Scientist: The target is an AsnC/Lrp ligand binding domain-containing transcription regulator from candidate division MSBL1: MLAEALILVIADVGSMRNVFEEIESLPMMREASMLAGFYDIMAIGESDKWSEIMDTLIEKIRSIEGVKETTTHIFIE

The starting binder is a nanobody: DVQLVESGGGLVQPGGSLRLSCAASGFISRIRKMGWFRQAPGKEREFIGSINGRDGSTFYAVSEKGRFTISRDNSKNTLYLQMNSLRPEDTAVYYCAAMIRRGYFSRWYWGQGTLVTVSS

Backbone model:
């Protein structure tokens, strides 16, 4: 069963493009977009295991210089 | 536009090896990473692994068991998948893929695929 998550990211002022470029190149990343509004970046990650998303992907995103906050949403059904 | 053309598929015996190639052409500067997917009959498309377009680092899916190696020829914009110790379960259409940046978003784009059949 394939695990999928939506990750919404807030970046430091002036960091949005750099953060986006780092995110798009991460493993497990299916899709990434820069946004207008409260959140700066949307990403969709997928893996065979939830532990890879929660313990690995999210930690990699949070470690990118310029990331202020991440919020993870799991797709229902 | 970016064009991806896979080659190297065919019939191979269990235990054998096969190397797939993928030639990328067109607006290749938009490619952020490249990778391989496969789809067996009746199954969903499965990620195999990818190579980062900037630093060349590789990542393989958890289900991959060390039998496959992804590499790239930088001078020819060619991606390779080396497959060893092949099993009947590896029978699938293999897709080259590129994550292409289009303005504000990046997503995977797949080629047409090449068939690999592992059978006696």
């Amino acid at each position: 069963m394939l695990a999928e998550a939506l990750i919404l990211v807030i970046a430091d002022v002036g960091s949005m493009r750099n953060v986006f470029e780092e995110i798009e190149s991460l493993p497990m990343m299916r899709e990434a977009s820069m946004l207008a509004g409260f959140y700066d970046i949307m990403a969709i990650g997928e893996s065979d295991k939830w532990s890879e998303i929660m313990d690995t992907l999210i930690e990699k995103i949070r470690s990118i210089e310029g990331v202020k906050e991440t919020t993870t949403h799991i797709f229902i059904e | 536009d970016v064009q991806l053309v896979e080659s190297g598929g065919g019939l191979v015996q269990p235990g054998g090896s096969l190397r797939l190639s993928c030639a990328a052409s067109g607006f290749i500067s938009r490619i952020r990473k490249m990778g391989w997917f496969r789809q067996a009959p009746g199954k969903e498309r499965e990620f195999i692994g990818s190579i980062n377009g900037r630093d060349g680092s590789t990542f393989y899916a958890v289900s991959e068991k060390g039998r496959f190696t992804i590499s790239r020829d930088n001078s020819k914009n060619t991606l390779y998948l080396q497959m060893n110790s092949l099993r009947p379960e590896d029978t699938a259409v293999y897709y080259c893929a590129a994550m292409i940046r289009r303005g504000y978003f990046s997503r995977w784009y797949w080629g047409q695929g090449t068939l690999v059949t592992v059978s006696s």

Where do they meet?

Colleague: The target site runs from a helix bearing Phe20, Glu21, Glu24 and Ser25, through a loop around Pro27, into a strand spanning Arg30 to Met34, with Glu46 nearby. Numbering is sequential along each chain, with no antibody scheme. Every structure and outcome here is computed, not measured.

Scientist: Does editing phenylalanine 59 to leucine and arginine 101 to lysine make a better binder? Phe59 rests on target Pro27 and Met28; Arg101 touches target Phe20 and pairs with Glu21 and Glu24.

Colleague: No, it is predicted to be poorer. No reliable pose emerges, so contacts cannot say which edit is responsible.

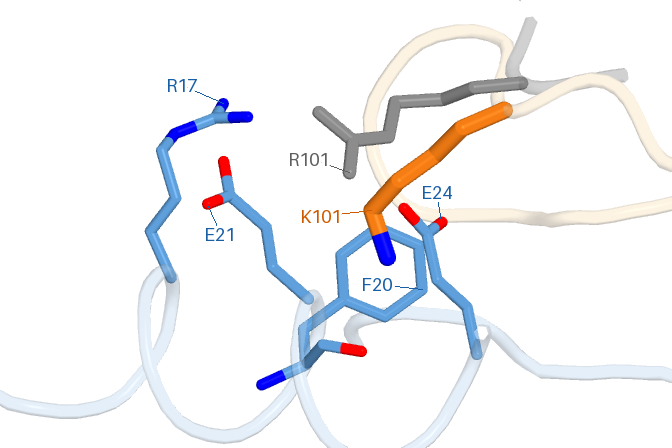
Arginine 101 (gray) to lysine (orange), overlaid on the earlier pose, with target Arg17, Phe20, Glu21 and Glu24 in blue. Throughout, dashed lines are the polar contacts of just the one model drawn; only those that persist from model to model count as bonds in the text.

Scientist: True or false: arginine 32 to histidine with phenylalanine 105 to arginine favors binding. The old residues touch target Glu24 and Ser33, respectively.

Colleague: False; predicted binding is about the same, so the start remains the current lead. Both contacts persist, and Arg105 adds a salt bridge to target Glu31 without evident net benefit.

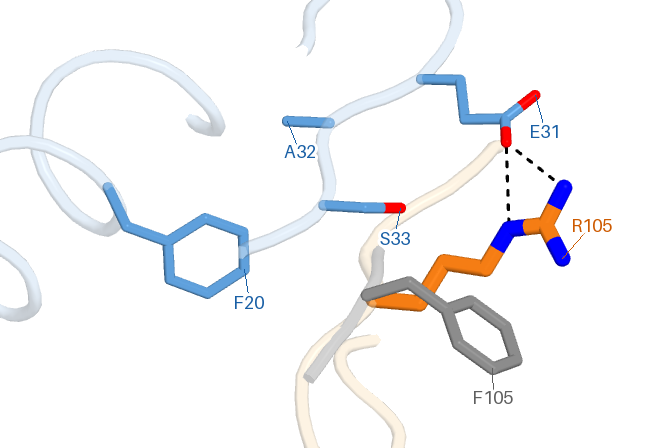
Phenylalanine 105 to arginine, with target Phe20 and Glu31 to Ser33.

Scientist: Where does arginine 54 to tyrosine with serine 106 to methionine stand? Arg54 pairs with target Glu22; Ser106 hydrogen-bonds to target Glu24 and the Ala32 backbone.

Colleague: Behind the current lead, in the prediction. There is no dependable pose, though losing polar partners for the acidic helix may matter.

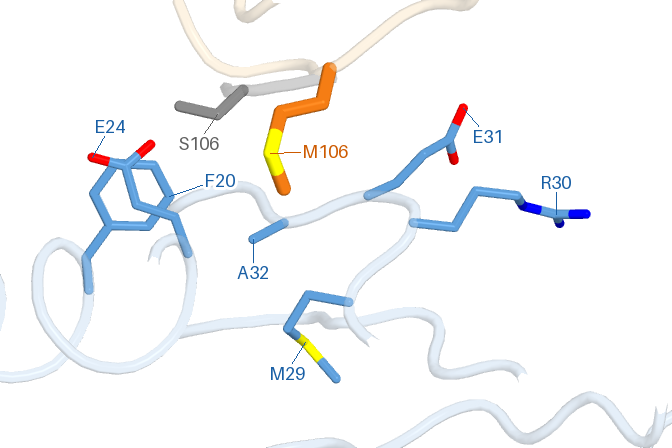
Serine 106 to methionine, with target Phe20, Glu24 and Ala32.

Scientist: Is phenylalanine 105 to arginine with tryptophan 108 to lysine favorable or unfavorable? Phe105 touches target Ser33; Trp108 lies against target Arg30 and bonds to the Met29 backbone.

Colleague: Strongly favorable, as modelled, and this becomes the current lead. Lys108 forms a salt bridge with target Glu46 and a backbone bond with Arg30, while Arg105 only grazes the target. The new charge pair may explain the gain, but this candidate cannot separate the edits.

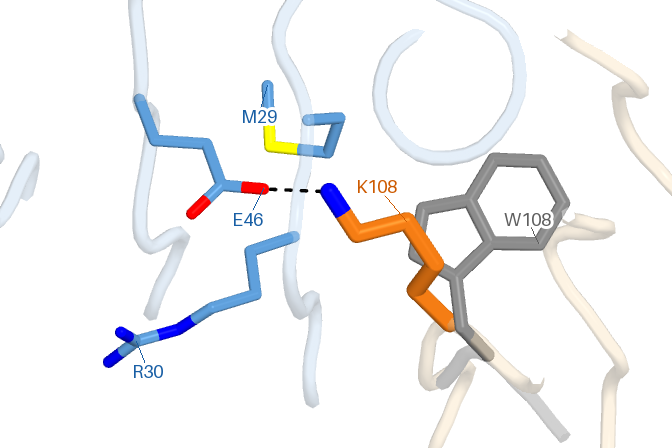
Tryptophan 108 to lysine, with target Met29, Arg30 and Glu46.

Scientist: Is the binder improved by methionine 99 to lysine? Met99 nestles against target Glu24, Met29, Arg30 and Glu31.

Colleague: It appears not; predicted binding worsens sharply. No trustworthy pose remains, perhaps because burying a charge there is costly.

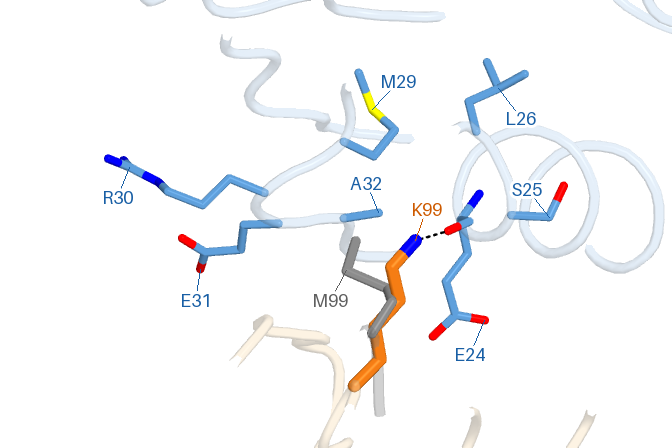
Methionine 99 to lysine, with target Glu24 and Met29 to Glu31.

Scientist: Does methionine 99 to phenylalanine with tyrosine 104 to phenylalanine bind better? Met99 fills that same spot; Tyr104 touches target Met34 and bonds to it backbone to backbone.

Colleague: No, it is predicted to be far poorer. The pose shifts, Phe99 keeps only target Glu24, and the Phe104 backbone bonds to target Ser33. A rigid ring may fit poorly at 99, though either edit could contribute.

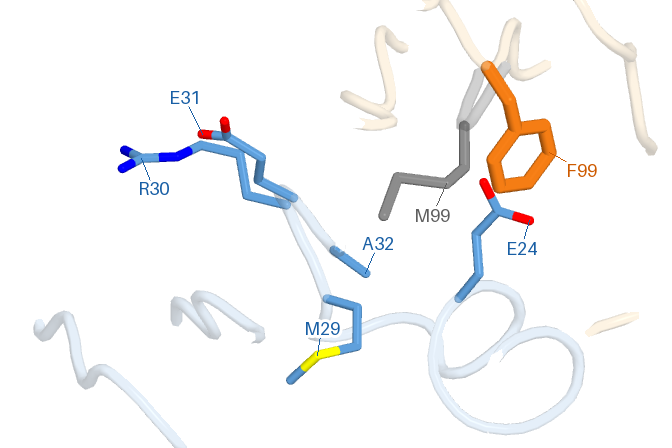
Methionine 99 to phenylalanine, with target Glu24 and Met29 to Ala32.

Scientist: True or false: arginine 54 to phenylalanine favors binding. In the current lead, Arg54 pairs with target Glu21 and touches Glu22 and Ser25.

Colleague: False; it is expected to disfavor binding. Phe54 finds no lasting contact, and binder Arg32 and Asn52 lose contacts with target Ser25. A nonpolar ring probably cannot replace a positive charge beside these glutamates.

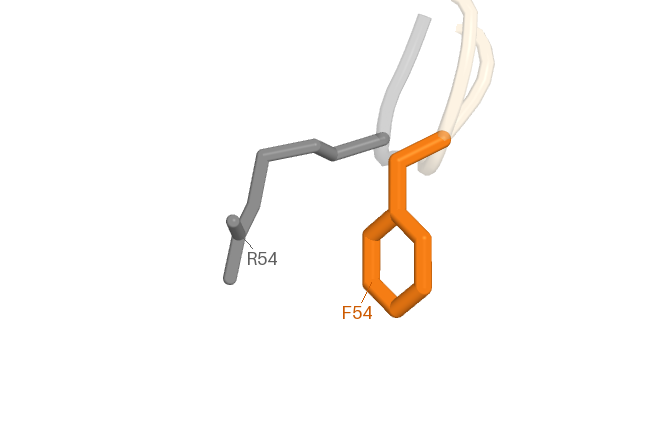
Arginine 54 to phenylalanine, with the old binder overlaid on the new pose and no target residue near enough to draw.

Scientist: Where does arginine 101 to tyrosine stand? Arg101 touches target Phe20 and pairs with Glu21 and Glu24, but sits near the target's positive Arg17.

Colleague: Behind the current lead in predicted binding. Tyr101 holds no stable contact and the pose shifts, suggesting that the salt bridges outweigh any repulsion.

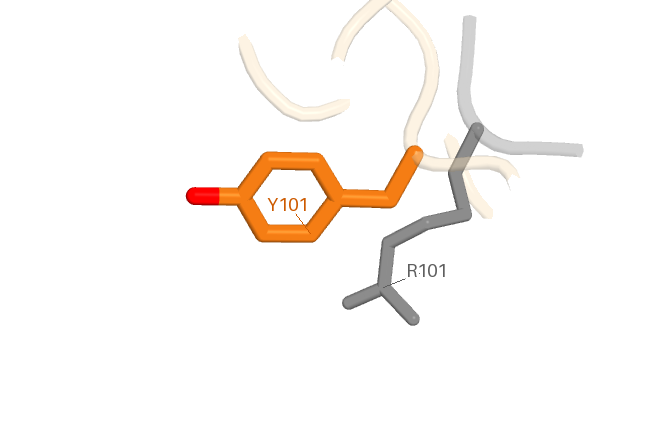
Arginine 101 to tyrosine, with the old binder overlaid on the new pose and no target residue within drawing range.

Scientist: Is methionine 99 to asparagine favorable or unfavorable? Met99 contacts target Glu24 and Met29 to Glu31.

Colleague: Strongly unfavorable, as computed. Asn99 only brushes target Glu24, and the pose moves. With lysine and phenylalanine also faring badly, this spot seems to want a long, flexible, nonpolar side chain.

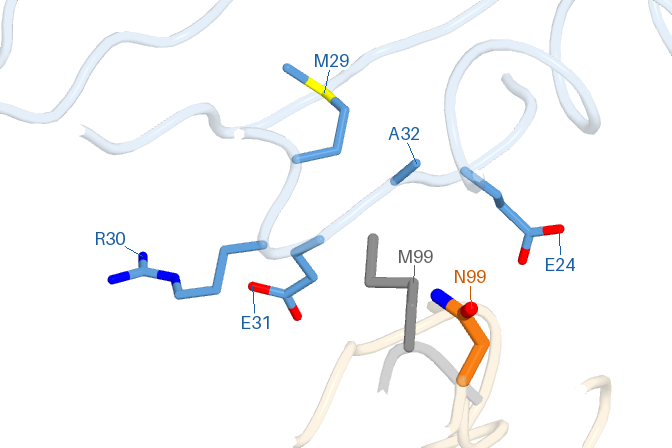
Methionine 99 to asparagine, with target Glu24 and Met29 to Ala32.

Scientist: Is the binder improved by asparagine 52 to threonine with arginine 54 to glutamate? Asn52 bonds to the target's Ser25 backbone, and Arg54 pairs with target Glu21.

Colleague: It appears not; modelled binding is much worse. Neither new residue keeps a regular contact. Negative charge plausibly suits the acidic helix poorly, though the threonine may also hurt.

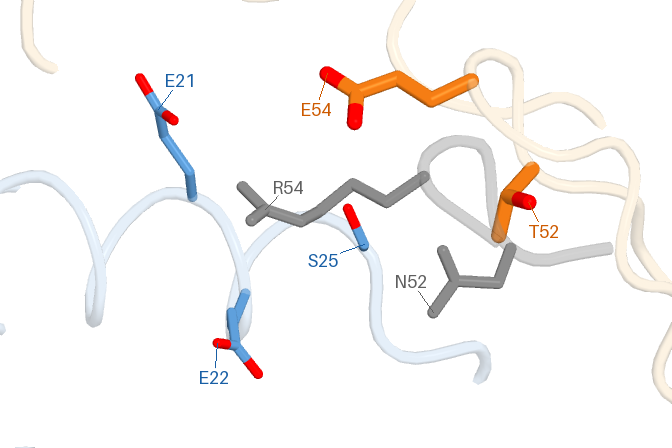
Arginine 54 to glutamate and asparagine 52 to threonine, with target Glu21, Glu22 and Ser25.

Scientist: Does lysine 33 to tryptophan make a better binder? Lys33, in CDR1, touches target Ser25 and Leu26 and bonds to the Leu26 and Met29 backbones.

Colleague: Yes, it is predicted to be far better, and becomes the current lead. Trp33 bonds to the target's Glu24 backbone and lies against Ser25 and Pro27. Some helix contacts go, but the framework joins in: binder Phe37 meets target Pro27, and binder Glu44 and Arg45 reach target Asp48. The broad ring probably suits proline's nonpolar surface while still donating a hydrogen bond.

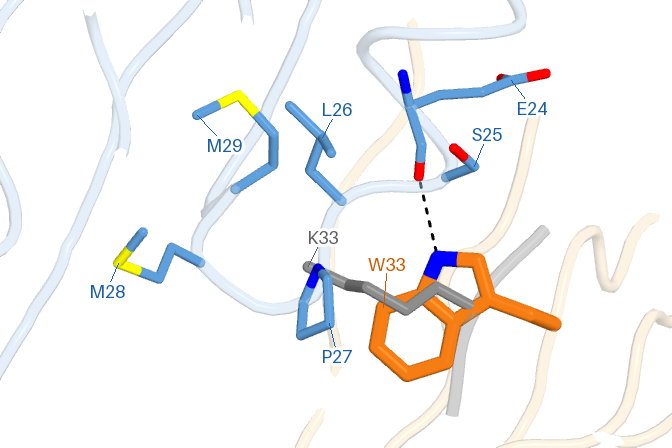
Lysine 33 to tryptophan, with target Glu24 to Met29.

Scientist: True or false: arginine 107 to tyrosine favors binding. Arg107 leans on target Glu31.

Colleague: False; it is expected to disfavor binding heavily. No reliable pose is found, so losing positive charge beside that glutamate is only a possible cause.

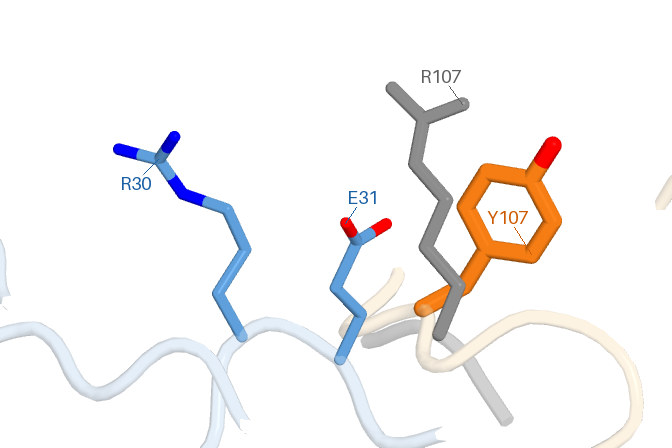
Arginine 107 to tyrosine, overlaid on the earlier pose, with target Arg30 and Glu31.

Scientist: Where does reverting arginine 105 to phenylalanine stand? Arg105 now pairs with target Glu31 and hydrogen-bonds to Ser33.

Colleague: About level in the prediction, so the current lead keeps Arg105. Phe105 rests on target Glu31 while binder Arg107 takes over the salt bridge, which may compensate. This suggests Lys108 supplies most of the earlier joint gain.

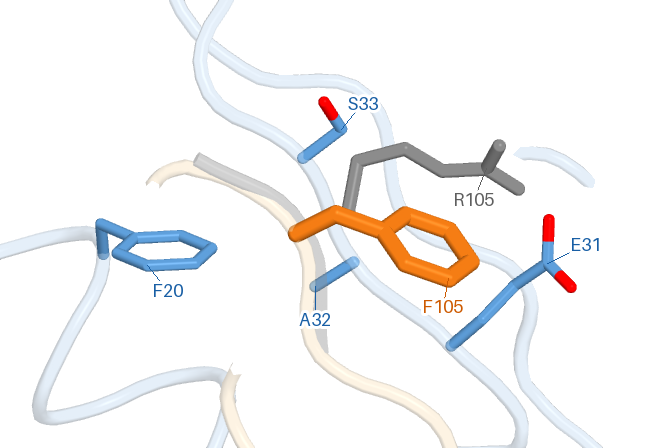
Arginine 105 to phenylalanine, with target Phe20 and Glu31 to Ser33.

Scientist: Is arginine 32 to glycine with lysine 108 to isoleucine favorable or unfavorable? Arg32 pairs with target Glu24; Lys108 pairs with target Glu46 and bonds to the Pro27, Met29 and Arg30 backbones.

Colleague: Strongly unfavorable, as modelled. The binder sits differently, with Ile108 on target Ile44 and Gly32 skimming target Phe75. Removing two charged anchors probably undoes the pose.

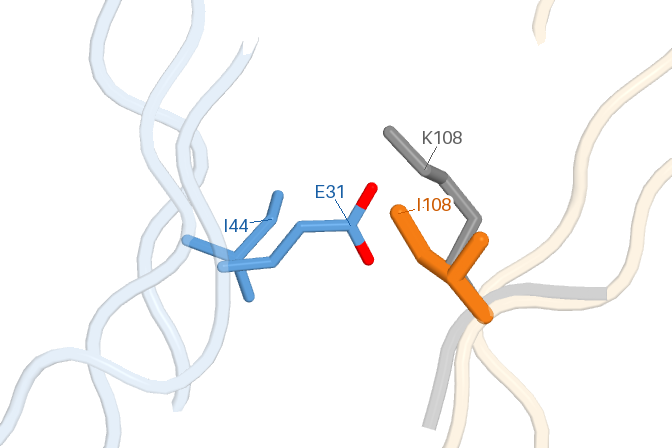
Lysine 108 to isoleucine, with the old binder overlaid on the new pose, beside target Glu31 and Ile44.

Scientist: Is the binder improved by lysine 108 to arginine? Lys108 links target Glu46 with those same backbones.

Colleague: It appears not; predicted binding worsens. Arg108 keeps the salt bridge but lacks the bond to target Pro27, and binder Trp110 loses its bond to target Glu46. Shape seems to matter alongside charge.

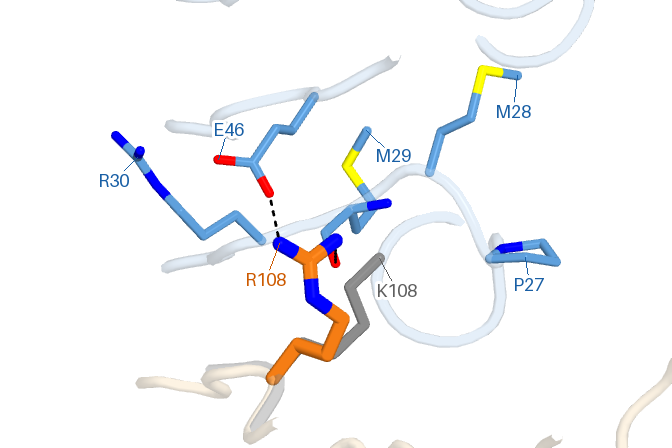
Lysine 108 to arginine, with target Pro27 to Arg30 and Glu46.

Scientist: Does arginine 101 to glutamate with serine 106 to glycine bind better? Both old side chains engage target Glu24; Arg101 also touches target Phe20.

Colleague: No, it is predicted to be far poorer. Glu101 pairs with target Arg17 but sits near the negative Glu24. Gly106 keeps the backbone bond to target Ala32 but cannot bond to Glu24. Repulsion and lost bonds at that glutamate likely combine.

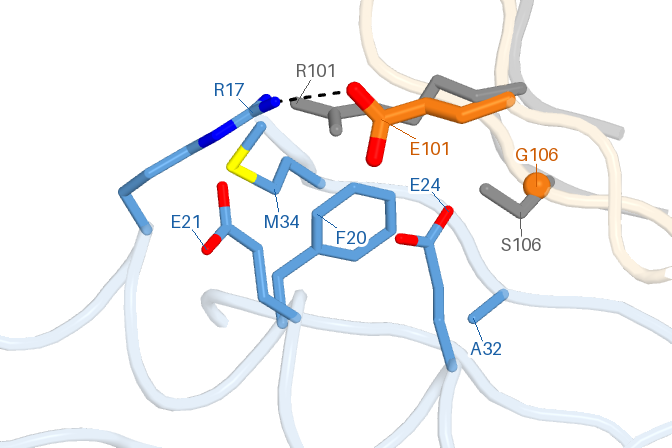
Arginine 101 to glutamate and serine 106 to glycine, with target Arg17, Phe20, Glu24 and Ala32.

Scientist: True or false: arginine 32 to histidine with arginine 105 to leucine favors binding. The arginines pair with target Glu24 and Glu31, respectively.

Colleague: False; computed binding is much worse. His32 hydrogen-bonds to target Glu24 and the Glu21 backbone, and Leu105 touches target Glu31. Losing both salt bridges may be the cause, but each position changes in an earlier neutral candidate, so blame is uncertain.

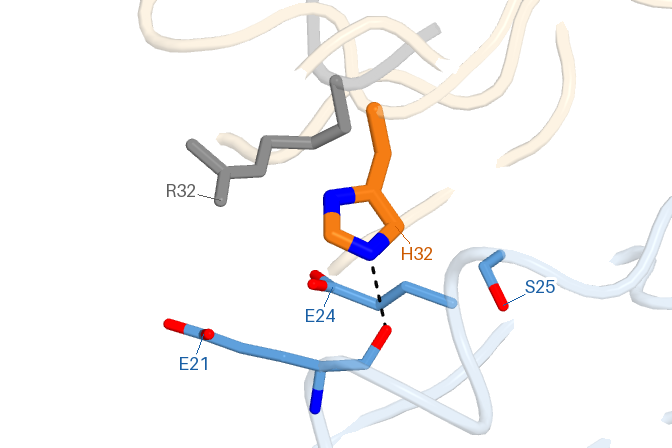
Arginine 32 to histidine, with target Glu21, Glu24 and Ser25.

Scientist: Which candidate is best overall?

Colleague: The one carrying lysine 33 to tryptophan, phenylalanine 105 to arginine and tryptophan 108 to lysine, predicted to bind far better than the start: DVQLVESGGGLVQPGGSLRLSCAASGFISRIRWMGWFRQAPGKEREFIGSINGRDGSTFYAVSEKGRFTISRDNSKNTLYLQMNSLRPEDTAVYYCAAMIRRGYRSRKYWGQGTLVTVSS

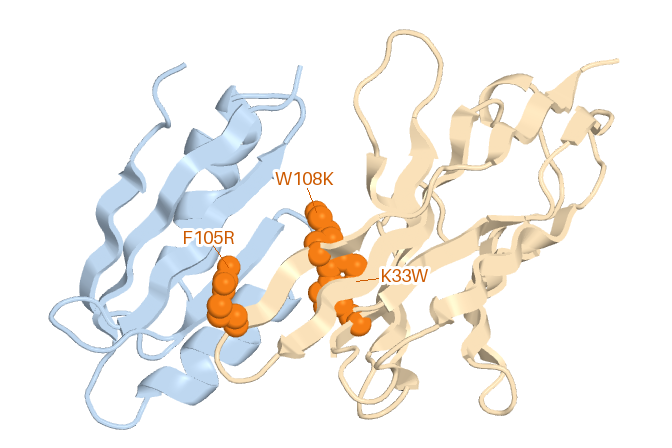
The final complex, with the target pale blue, the binder pale orange and side chains that differ from the start as orange spheres.

Scientist: What does this target want from a binder?

Colleague: The predictions favor tryptophan at binder position 33, against target Ser25 and Pro27, flexible nonpolar methionine at 99, and lysine at 108, reaching target Glu46 and the loop backbone. They favor surrounding target Glu24 with binder Arg32, Arg101 and Ser106, although only Arg101 is edited alone. Binder positions 104, 106 and 108 in CDR3 make backbone bonds along the target strand, with arginine preferred to tyrosine at 107, while 105 accepts arginine or phenylalanine.

They disfavor charged or short polar residues at 99, aromatic or acidic replacements for the arginines at 54 and 101, and even the conservative arginine at 108.